# A nanobody against ribosomal protein bS20

The target is bS20, a protein of the small ribosomal subunit, from Alphaproteobacteria. The site is a helical surface that mixes nonpolar, polar and charged side chains. All structures here are modeled, and the binding outcomes are predictions drawn from them, not measurements.

Target sequence: MANIASAKKRIRSSNKRTAINKNRISAMRTYVKNVEEAISKGKKKEAVEALRLSESHMMVSASKGKANKKAMSRKVSRLNKRIKEIKN

Starting nanobody: QVQLQESGGGLVQAGGSLRLSCAASGRTSSIKSMGWYRQAPGKERELVATISKSGFAMYADSVRGRFTIARDNAKNTVYLQMNSLNPEDTAVYYCNALVYDPRRGQYELYWGQGTQVTVSS

Folding the sequences together gives this model.
């Protein structure tokens, strides 16, 4: 009985962490999509503001892992380069 | 430390409108952005809208054109105006705040306790 209860507790904790990670991934997709849409419409000022806000939220997620931090930094750098190429 | 209190949820018929409020208290000067997430039964919590301190807003595709987020910096309050509601908008709506902690050099998220929105057909 004690071993079964301990296993159930561990399963619930793992499920909670997985749900939190899915929420962060979904939000990051929304942030990136908003930046990409502003870029495709040529709205440089909006793209800059969208990237600035998105980067702040990505920093929360990146604090959990070094690999995620590098991947997010690369994505931010690529988006920023595209923003700079917008004429205005 | 930041505390968030949501209000304005309730029952509304499809096509109707509701306005949610979220008041922040505590160390509110460190808030960089505030926003709304929602969680329907059996689904993951998803981003609805977020607004920066400067007033720049971003929206999920599912709510763009129907929902408007606004911020009153003097009251440290954000509002979510929800128009043209449909049953798929039924969820618990959570306010959040993104806060920068200069002592740790890190961003942190704070969450409210949630307010129920129910849209009947």
């Amino acid at each position: 009985m004690a071993n079964i209860a301990s296993a159930k507790k561990r399963i619930r904790s793992s499920n909670k962490r997985t749900a939190i990670n899915k929420n962060r991934i979904s939000a990051m997709r929304t942030y990136v999509k908003n930046v990409e849409e502003a870029i495709s419409k040529g709205k440089k000022k909006e793209a800059v503001e969208a990237l600035r806000l998105s980067e702040s939220h990505m920093m929360v997620s990146a604090s959990k892992g070094k690999a995620n931090k590098k991947a997010m930094s690369r994505k931010v750098s690529r988006l920023n380069k595209r923003i700079k190429e917008i004429k205005n | 430390q930041v505390q968030l209190q949501e209000s304005g949820g309730g029952l509304v018929q499809a096509g109707g409108s509701l306005r949610l409020s979220c008041a922040a208290s505590g160390r509110t000067s460190s808030i960089k952005s505030m926003g709304w997430y929602r969680q329907a039964p059996g689904k993951e919590r998803e981003l609805v809208a977020t607004i920066s301190k400067s007033g720049f807003a971003m929206y999920a595709d599912s709510v763009r054109g129907r929902f408007t987020i606004a911020r009153d910096n003097a009251k440290n309050t954000v509002y979510l105006q929800m128009n043209s509601l449909n049953p798929e908008d039924t969820a618990v709506y959570y306010c959040n705040a993104l806060v920068y902690d200069p002592r740790r050099g890190q961003y942190e998220l704070y969450w409210g306790q949630g307010t129920q929105v129910t849209v009947s057909s």

Numbering is sequential along each chain, not by an antibody scheme. At the start, the binder's CDR2 loop rests Phe56 against target Glu46, Glu49 and Ala50, while CDR3 covers target Ser56, His57, Met59 and Val60. In CDR1, binder Ser33 hydrogen-bonds to target His57, and the framework meets the target between Lys22 and Glu37. Each design makes substitutions in the reference, meaning the best binder so far, and is compared with it.

## The aromatic contacts of CDR3 and CDR2, and their surroundings

With phenylalanine in place of Tyr107, the modeled complex is likely no tighter or looser than the starting one. The tyrosine lies against target Ser56, Met59 and Val60, whereas phenylalanine keeps only Ser56, and binder Tyr37 leaves target Ala27. The hydroxyl and these contacts seem to contribute little, and the reference stays.

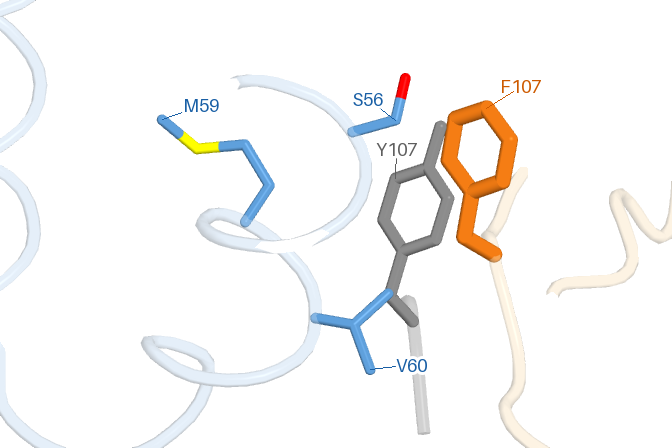
Phenylalanine in place of binder Tyr107, with the old side chain gray, the new one orange, and target Ser56, Met59 and Val60 blue. In every panel, a dashed line is a polar contact in that particular model; only those that persist from model to model count as bonds in the text.

With glutamine in place of Lys32 and alanine in place of Ser52, the binder is predicted to grip the target about the same. Neither side chain at position 32 has a steady partner. Alanine only grazes target Leu53, where serine packs, while binder Ser54 gains a hydrogen bond to target Glu49. These changes may offset each other, and neither substitution is kept.

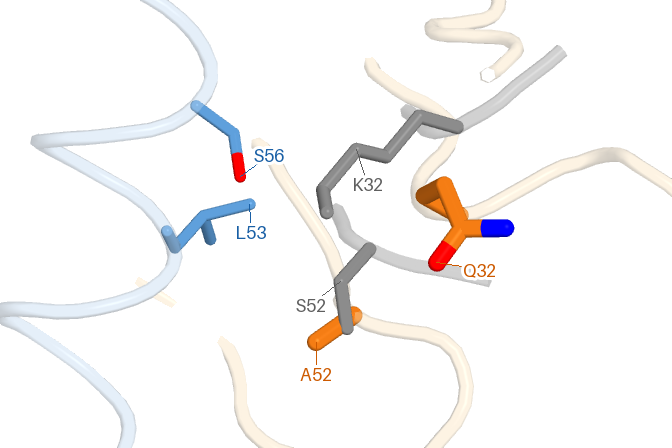
Alanine in place of binder Ser52 and glutamine in place of Lys32, with target Leu53 and Ser56.

Flag on leucine in place of Phe56 and methionine in place of Tyr107: a predicted affinity gain. Leucine keeps the ring's contacts with target Glu46, Glu49 and Ala50, and binder Ser54 gains a hydrogen bond to that Glu49. Methionine only brushes target Ser56 and Val60. Leucine may fit better against the alanine and the glutamates' carbon stems, though the substitutions cannot be credited separately. Both enter the reference.

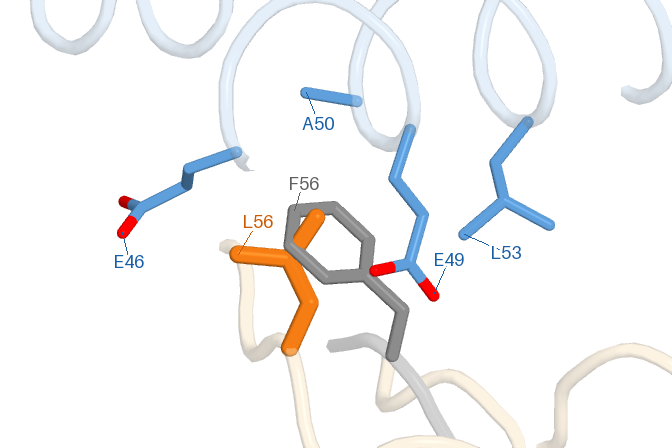
Leucine in place of binder Phe56, with target Glu46, Glu49, Ala50 and Leu53.

## The target's glutamate patch and the surface around its His57

Putting histidine in place of both Ser54 and Leu56 is expected to make binding much weaker. At position 54, the hydrogen bond to target Glu49 gives way to a faint contact. At position 56, histidine packs against that glutamate but loses target Glu46 and Ala50. The rigid, polar rings seem to replace neither the small hydroxyl nor the aliphatic surface.

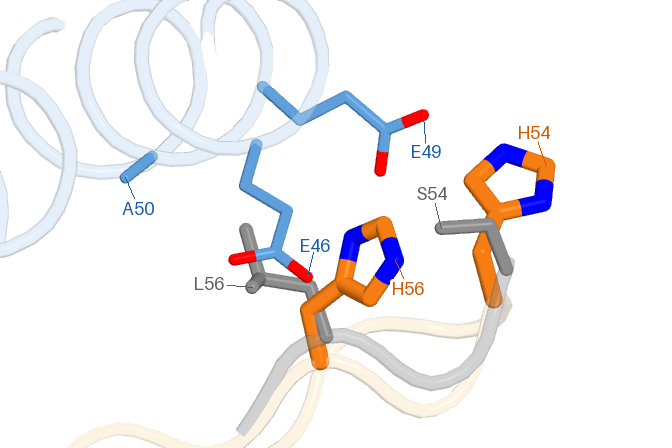
Histidines in place of binder Ser54 and Leu56, with target Glu46, Glu49 and Ala50.

Phenylalanine in place of Leu98, in CDR3, probably impairs binding, according to the model. The ring retains target Ser56 and His57 and reaches Val60, and binder Thr50 picks up target Tyr31. However, binder Ser33 loses its hydrogen bond to target His57, and binder Ser52 and Leu109 lose their packing on target Leu53 and Val60, respectively. The larger side chain appears to gain contact at its neighbors' expense.

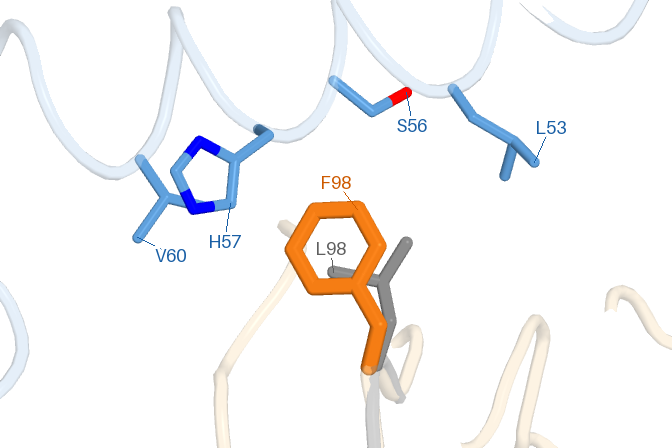
Phenylalanine in place of binder Leu98, with the old binder laid onto the new pose beside target Leu53, Ser56, His57 and Val60.

Between the reference and a design with isoleucine in place of Leu56 and proline in place of Glu108, the better predicted binder is the reference. Isoleucine holds target Glu46 and Glu49 but misses Ala50, perhaps because it branches closer to the backbone. Proline gives up a glancing contact with target Val60 and may also constrain CDR3. Either could be responsible.

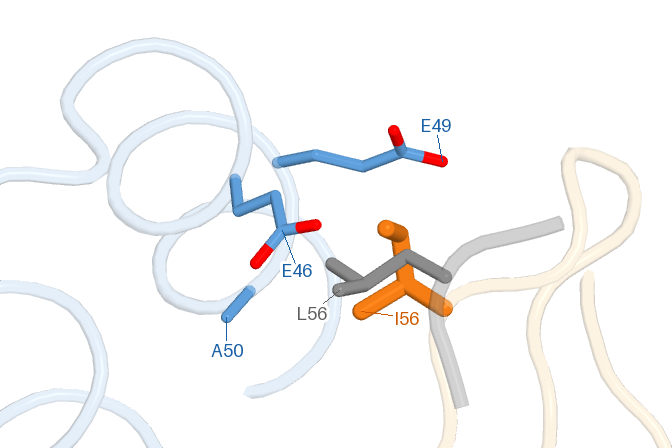
Isoleucine in place of binder Leu56, with target Glu46, Glu49 and Ala50.

The complex bearing arginine in place of Lys32 and valine in place of Thr50 is predicted to be about as tight as the reference. Position 32 trades a faint contact with target Leu53 for one with Ser56. Valine skims target Tyr31, Leu53 and His57, where threonine skims only His57. Neither new side chain engages firmly, and neither is kept.

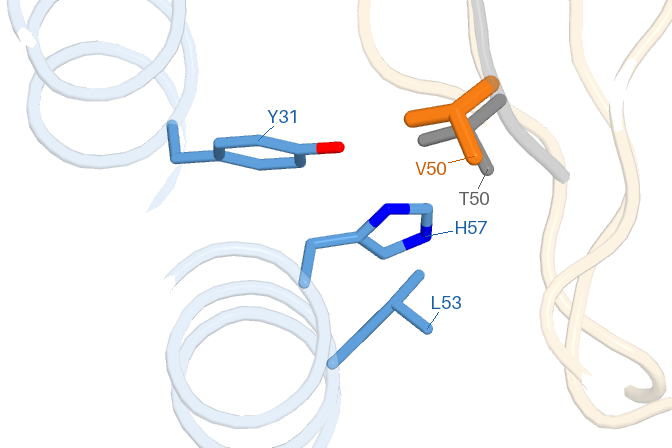
Valine in place of binder Thr50, with target Tyr31, Leu53 and His57.

With lysine in place of Leu56, the binder is predicted to grip the target far worse. A positive charge might seem suited to target Glu46 and Glu49, but the model finds no reliable arrangement for this complex, so there are no new contacts to explain the result. One inference is that leucine's nonpolar packing matters more here than opposite charge.

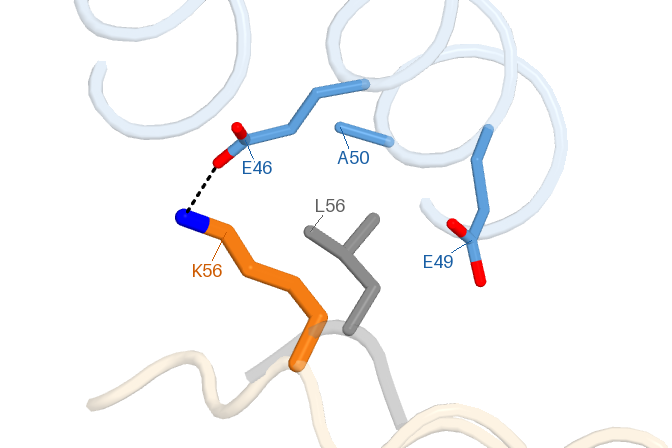
Lysine in place of binder Leu56, with target Glu46, Glu49 and Ala50.

Flag on threonine in place of Ser52 and isoleucine in place of Leu98: a predicted affinity loss. Threonine preserves the hydrogen bond that serine makes to target Glu49 in this reference. Isoleucine leaves target Ser56 and His57 for slight contact with Tyr31 and Leu53, and binder Ser33 loses its bond to target His57. The contacts point toward position 98, although it is not isolated.

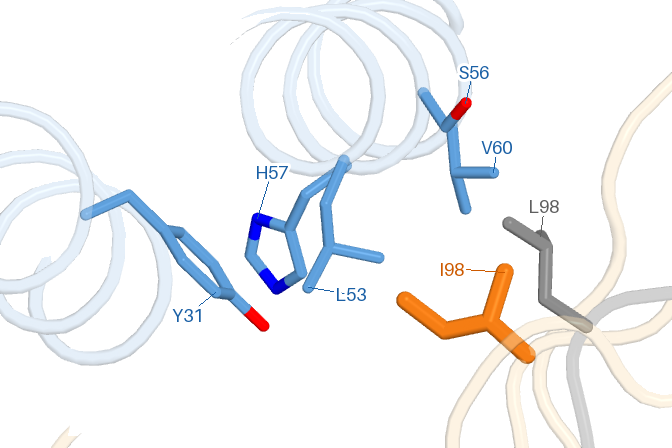
Isoleucine in place of binder Leu98, with target Tyr31, Leu53, Ser56, His57 and Val60.

Introducing isoleucine in place of both Ser54 and Leu109 should make modeled binding weaker. Position 54 now packs against target Glu49 without hydrogen-bonding to it, while position 109 still rests on target Val60. Depriving the carboxylate of a polar partner is a plausible cost, but the altered shape in CDR3 may also count.

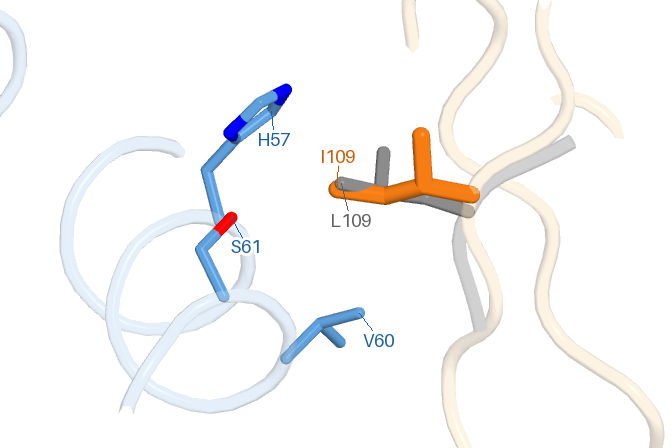
Isoleucine in place of binder Leu109, with target His57, Val60 and Ser61.

Tyrosine in place of Leu98 is predicted to impair binding severely. The binder cannot be placed on the target with confidence, so what replaces leucine's packing on target Ser56 and His57 is unknown. Together with the phenylalanine result, this suggests too little room for an aromatic ring.

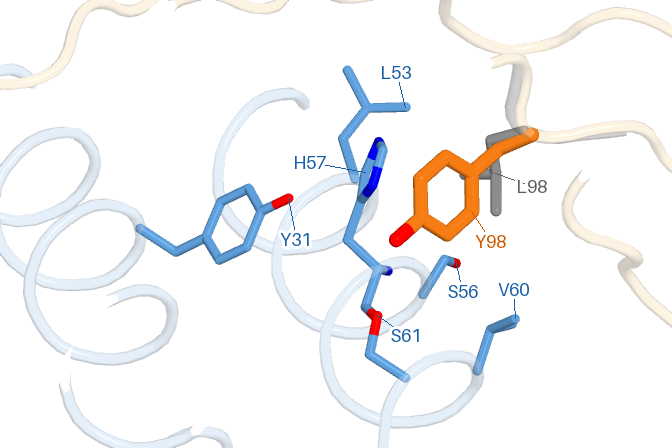
Tyrosine in place of binder Leu98, laid onto the earlier design's pose, with target residues including Ser56, His57 and Val60.

## The target's Tyr31 and the flanking loop contacts

Of the reference and a design with aspartate in place of Thr50 and tryptophan in place of Tyr59, the better predicted binder is the new design. Threonine hardly reaches target His57, whereas aspartate hydrogen-bonds to target Tyr31 and His57 and packs on the tyrosine. Both can donate to a carboxylate, which may explain the gain. Tryptophan keeps the hydrogen bond from the binder's backbone to target Asn34, and its own contribution is unresolved. Both CDR2 substitutions are carried forward.

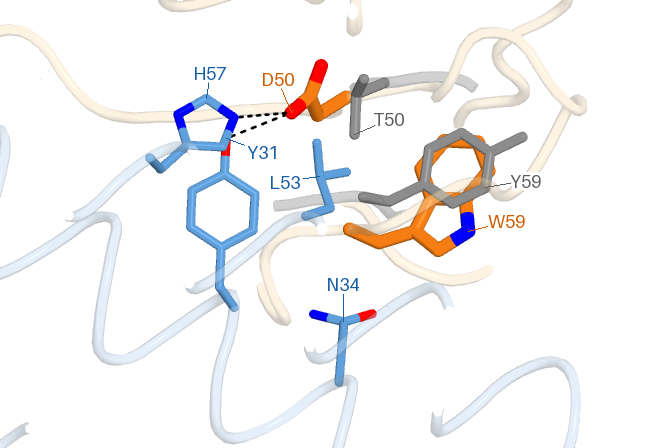
Aspartate in place of binder Thr50 and tryptophan in place of Tyr59, with target Tyr31, Asn34, Leu53 and His57.

The modeled complex with phenylalanine in place of Leu98 and threonine in place of Arg104 is likely looser than the new reference. The ring again adds target Val60, and target His57 again loses a hydrogen bond, this time from binder Asp50. Binder Met107 also stops packing on target Ser56 and Met59. Position 104 has no steady contact either way, so crowding by the ring is the likelier cause.

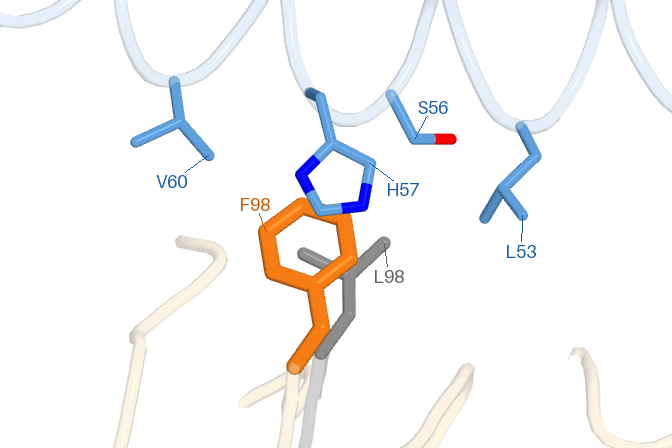
Phenylalanine in place of binder Leu98, with target Leu53, Ser56, His57 and Val60.

With threonine back in place of Asp50 and asparagine in place of Leu56, the binder is expected to grip the target worse. Threonine forfeits the hydrogen bonds to target Tyr31 and His57. Asparagine exchanges leucine's packing for hydrogen bonds to target Glu49 and the backbone of Glu46. These new bonds apparently do not repay the combined losses.

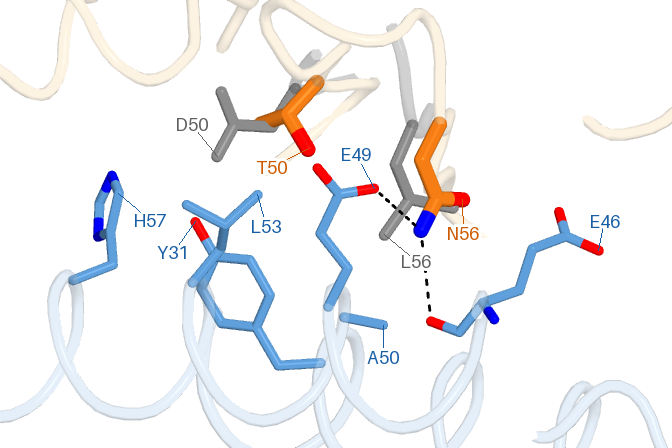
Asparagine in place of binder Leu56 and threonine in place of Asp50, with target residues including Tyr31, Glu46, Glu49 and His57.

Flag on alanine in place of Leu56 and methionine in place of Leu98: a computed loss of affinity. Alanine retains only target Glu49, presumably being too short for Glu46 and Ala50. Methionine keeps target Ser56 and His57 and adds Val60. The lost CDR2 packing is the visible deficit, though ordering a flexible methionine may carry its own cost.

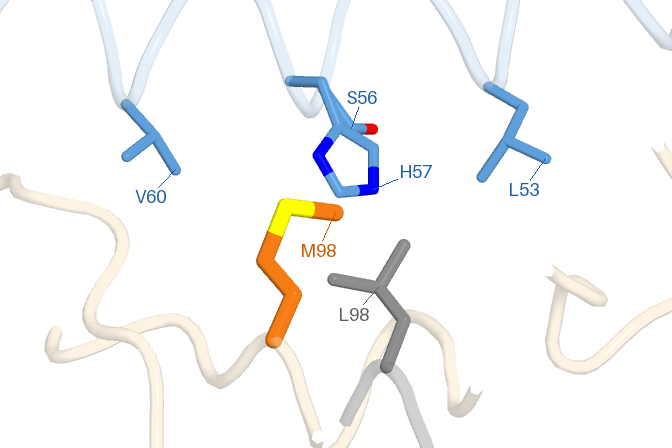
Methionine in place of binder Leu98, with target Leu53, Ser56, His57 and Val60.

Putting aspartate in place of Ser54 and glycine in place of Leu98 is predicted to make binding much weaker. Aspartate sets a negative charge beside target Glu49, where serine offers a hydrogen bond. Glycine has no side chain to cover target Ser56 and His57, and binder Asp50 loses its bond to that histidine. Repulsion and lost packing probably compound each other.

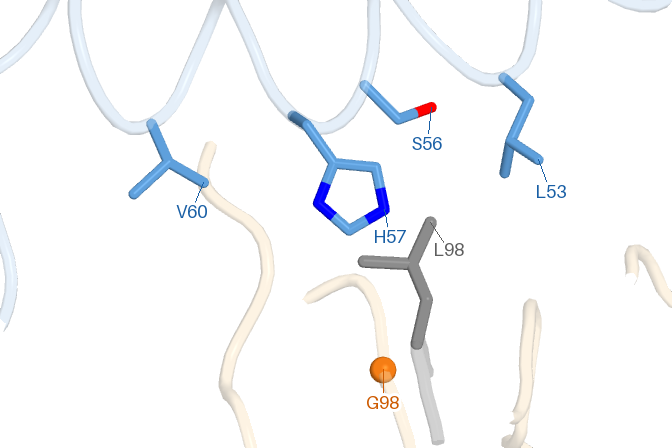
Glycine in place of binder Leu98, with target Leu53, Ser56, His57 and Val60.

## The target's helical face from Glu49 to Val60

Lysine in place of Ser54, together with glycine in place of Leu109, probably impairs binding in the model. Lysine replaces the hydrogen bond to target Glu49 with a salt bridge. Glycine gives up packing on target Arg24 and Val60, keeping only a trace of the latter. Any benefit from the charge pair seems too small to cover the missing leucine.

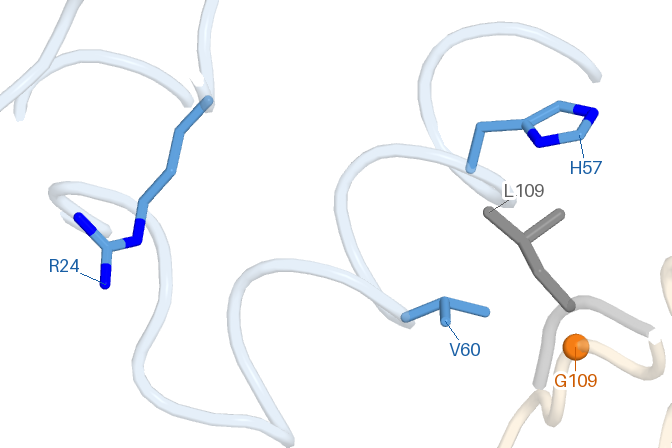
Glycine in place of binder Leu109, with target Arg24, His57 and Val60.

Between the reference and a design with leucine in place of Ser33, in CDR1, the better predicted binder is the new design. Both side chains pack on target Leu53, but leucine offers it a larger nonpolar surface. Target His57 changes hydrogen-bond partner from binder Asp50 to binder Tyr37, which also packs against it. Binder Glu44 gains target Ser26, while binder Met58 leaves target Leu53. The benefit belongs to this single substitution, whether it acts directly or through the rearrangement, and the design becomes the reference.

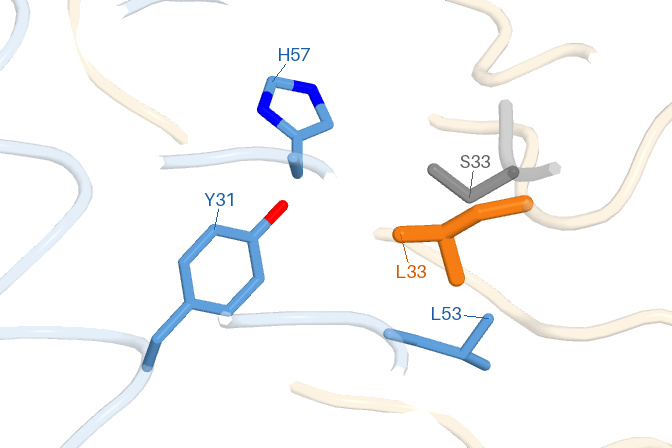
Leucine in place of binder Ser33, with target Tyr31, Leu53 and His57.

## The whole interface

That design is the best overall, carrying Leu33, Asp50, Leu56, Trp59 and Met107. It is predicted to bind far better than the starting nanobody, with moderate confidence in the modeled interface.

Final nanobody: QVQLQESGGGLVQAGGSLRLSCAASGRTSSIKLMGWYRQAPGKERELVADISKSGLAMWADSVRGRFTIARDNAKNTVYLQMNSLNPEDTAVYYCNALVYDPRRGQMELYWGQGTQVTVSS

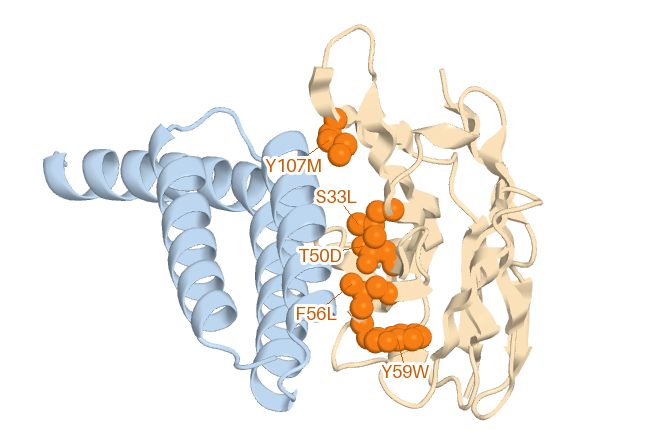
The final complex, with the target pale blue, the binder pale orange, and side chains that differ from the start as orange spheres.

The predictions favor leucines along the target's helical face: binder position 33 on target Leu53, position 56 on target Glu46, Glu49 and Ala50, position 98 on target Ser56 and His57, and position 109 on target Val60. Single substitutions support the first three, while the evidence for 109 comes only from pairs.

Between these leucines, the predictions favor short polar side chains: aspartate at 50 for target Tyr31, and serines at 52 and 54 near target Glu49. None is tested alone, and alanine appears tolerated at 52. The unvaried binder residues Leu47 and Met58 pack around target Tyr31, and binder Asp61 and Arg64 form salt bridges with target Lys33 and Glu37. Binder positions 32 and 107 seem permissive, and position 59 bonds through its backbone.

The predictions argue most directly against an aromatic ring at binder position 98 and lysine at 56. Paired substitutions also caution against shortened, beta-branched or polar replacements for Leu56, reshaping or removing the side chains of Leu98 and Leu109, and placing a negative charge at binder position 54, beside target Glu49.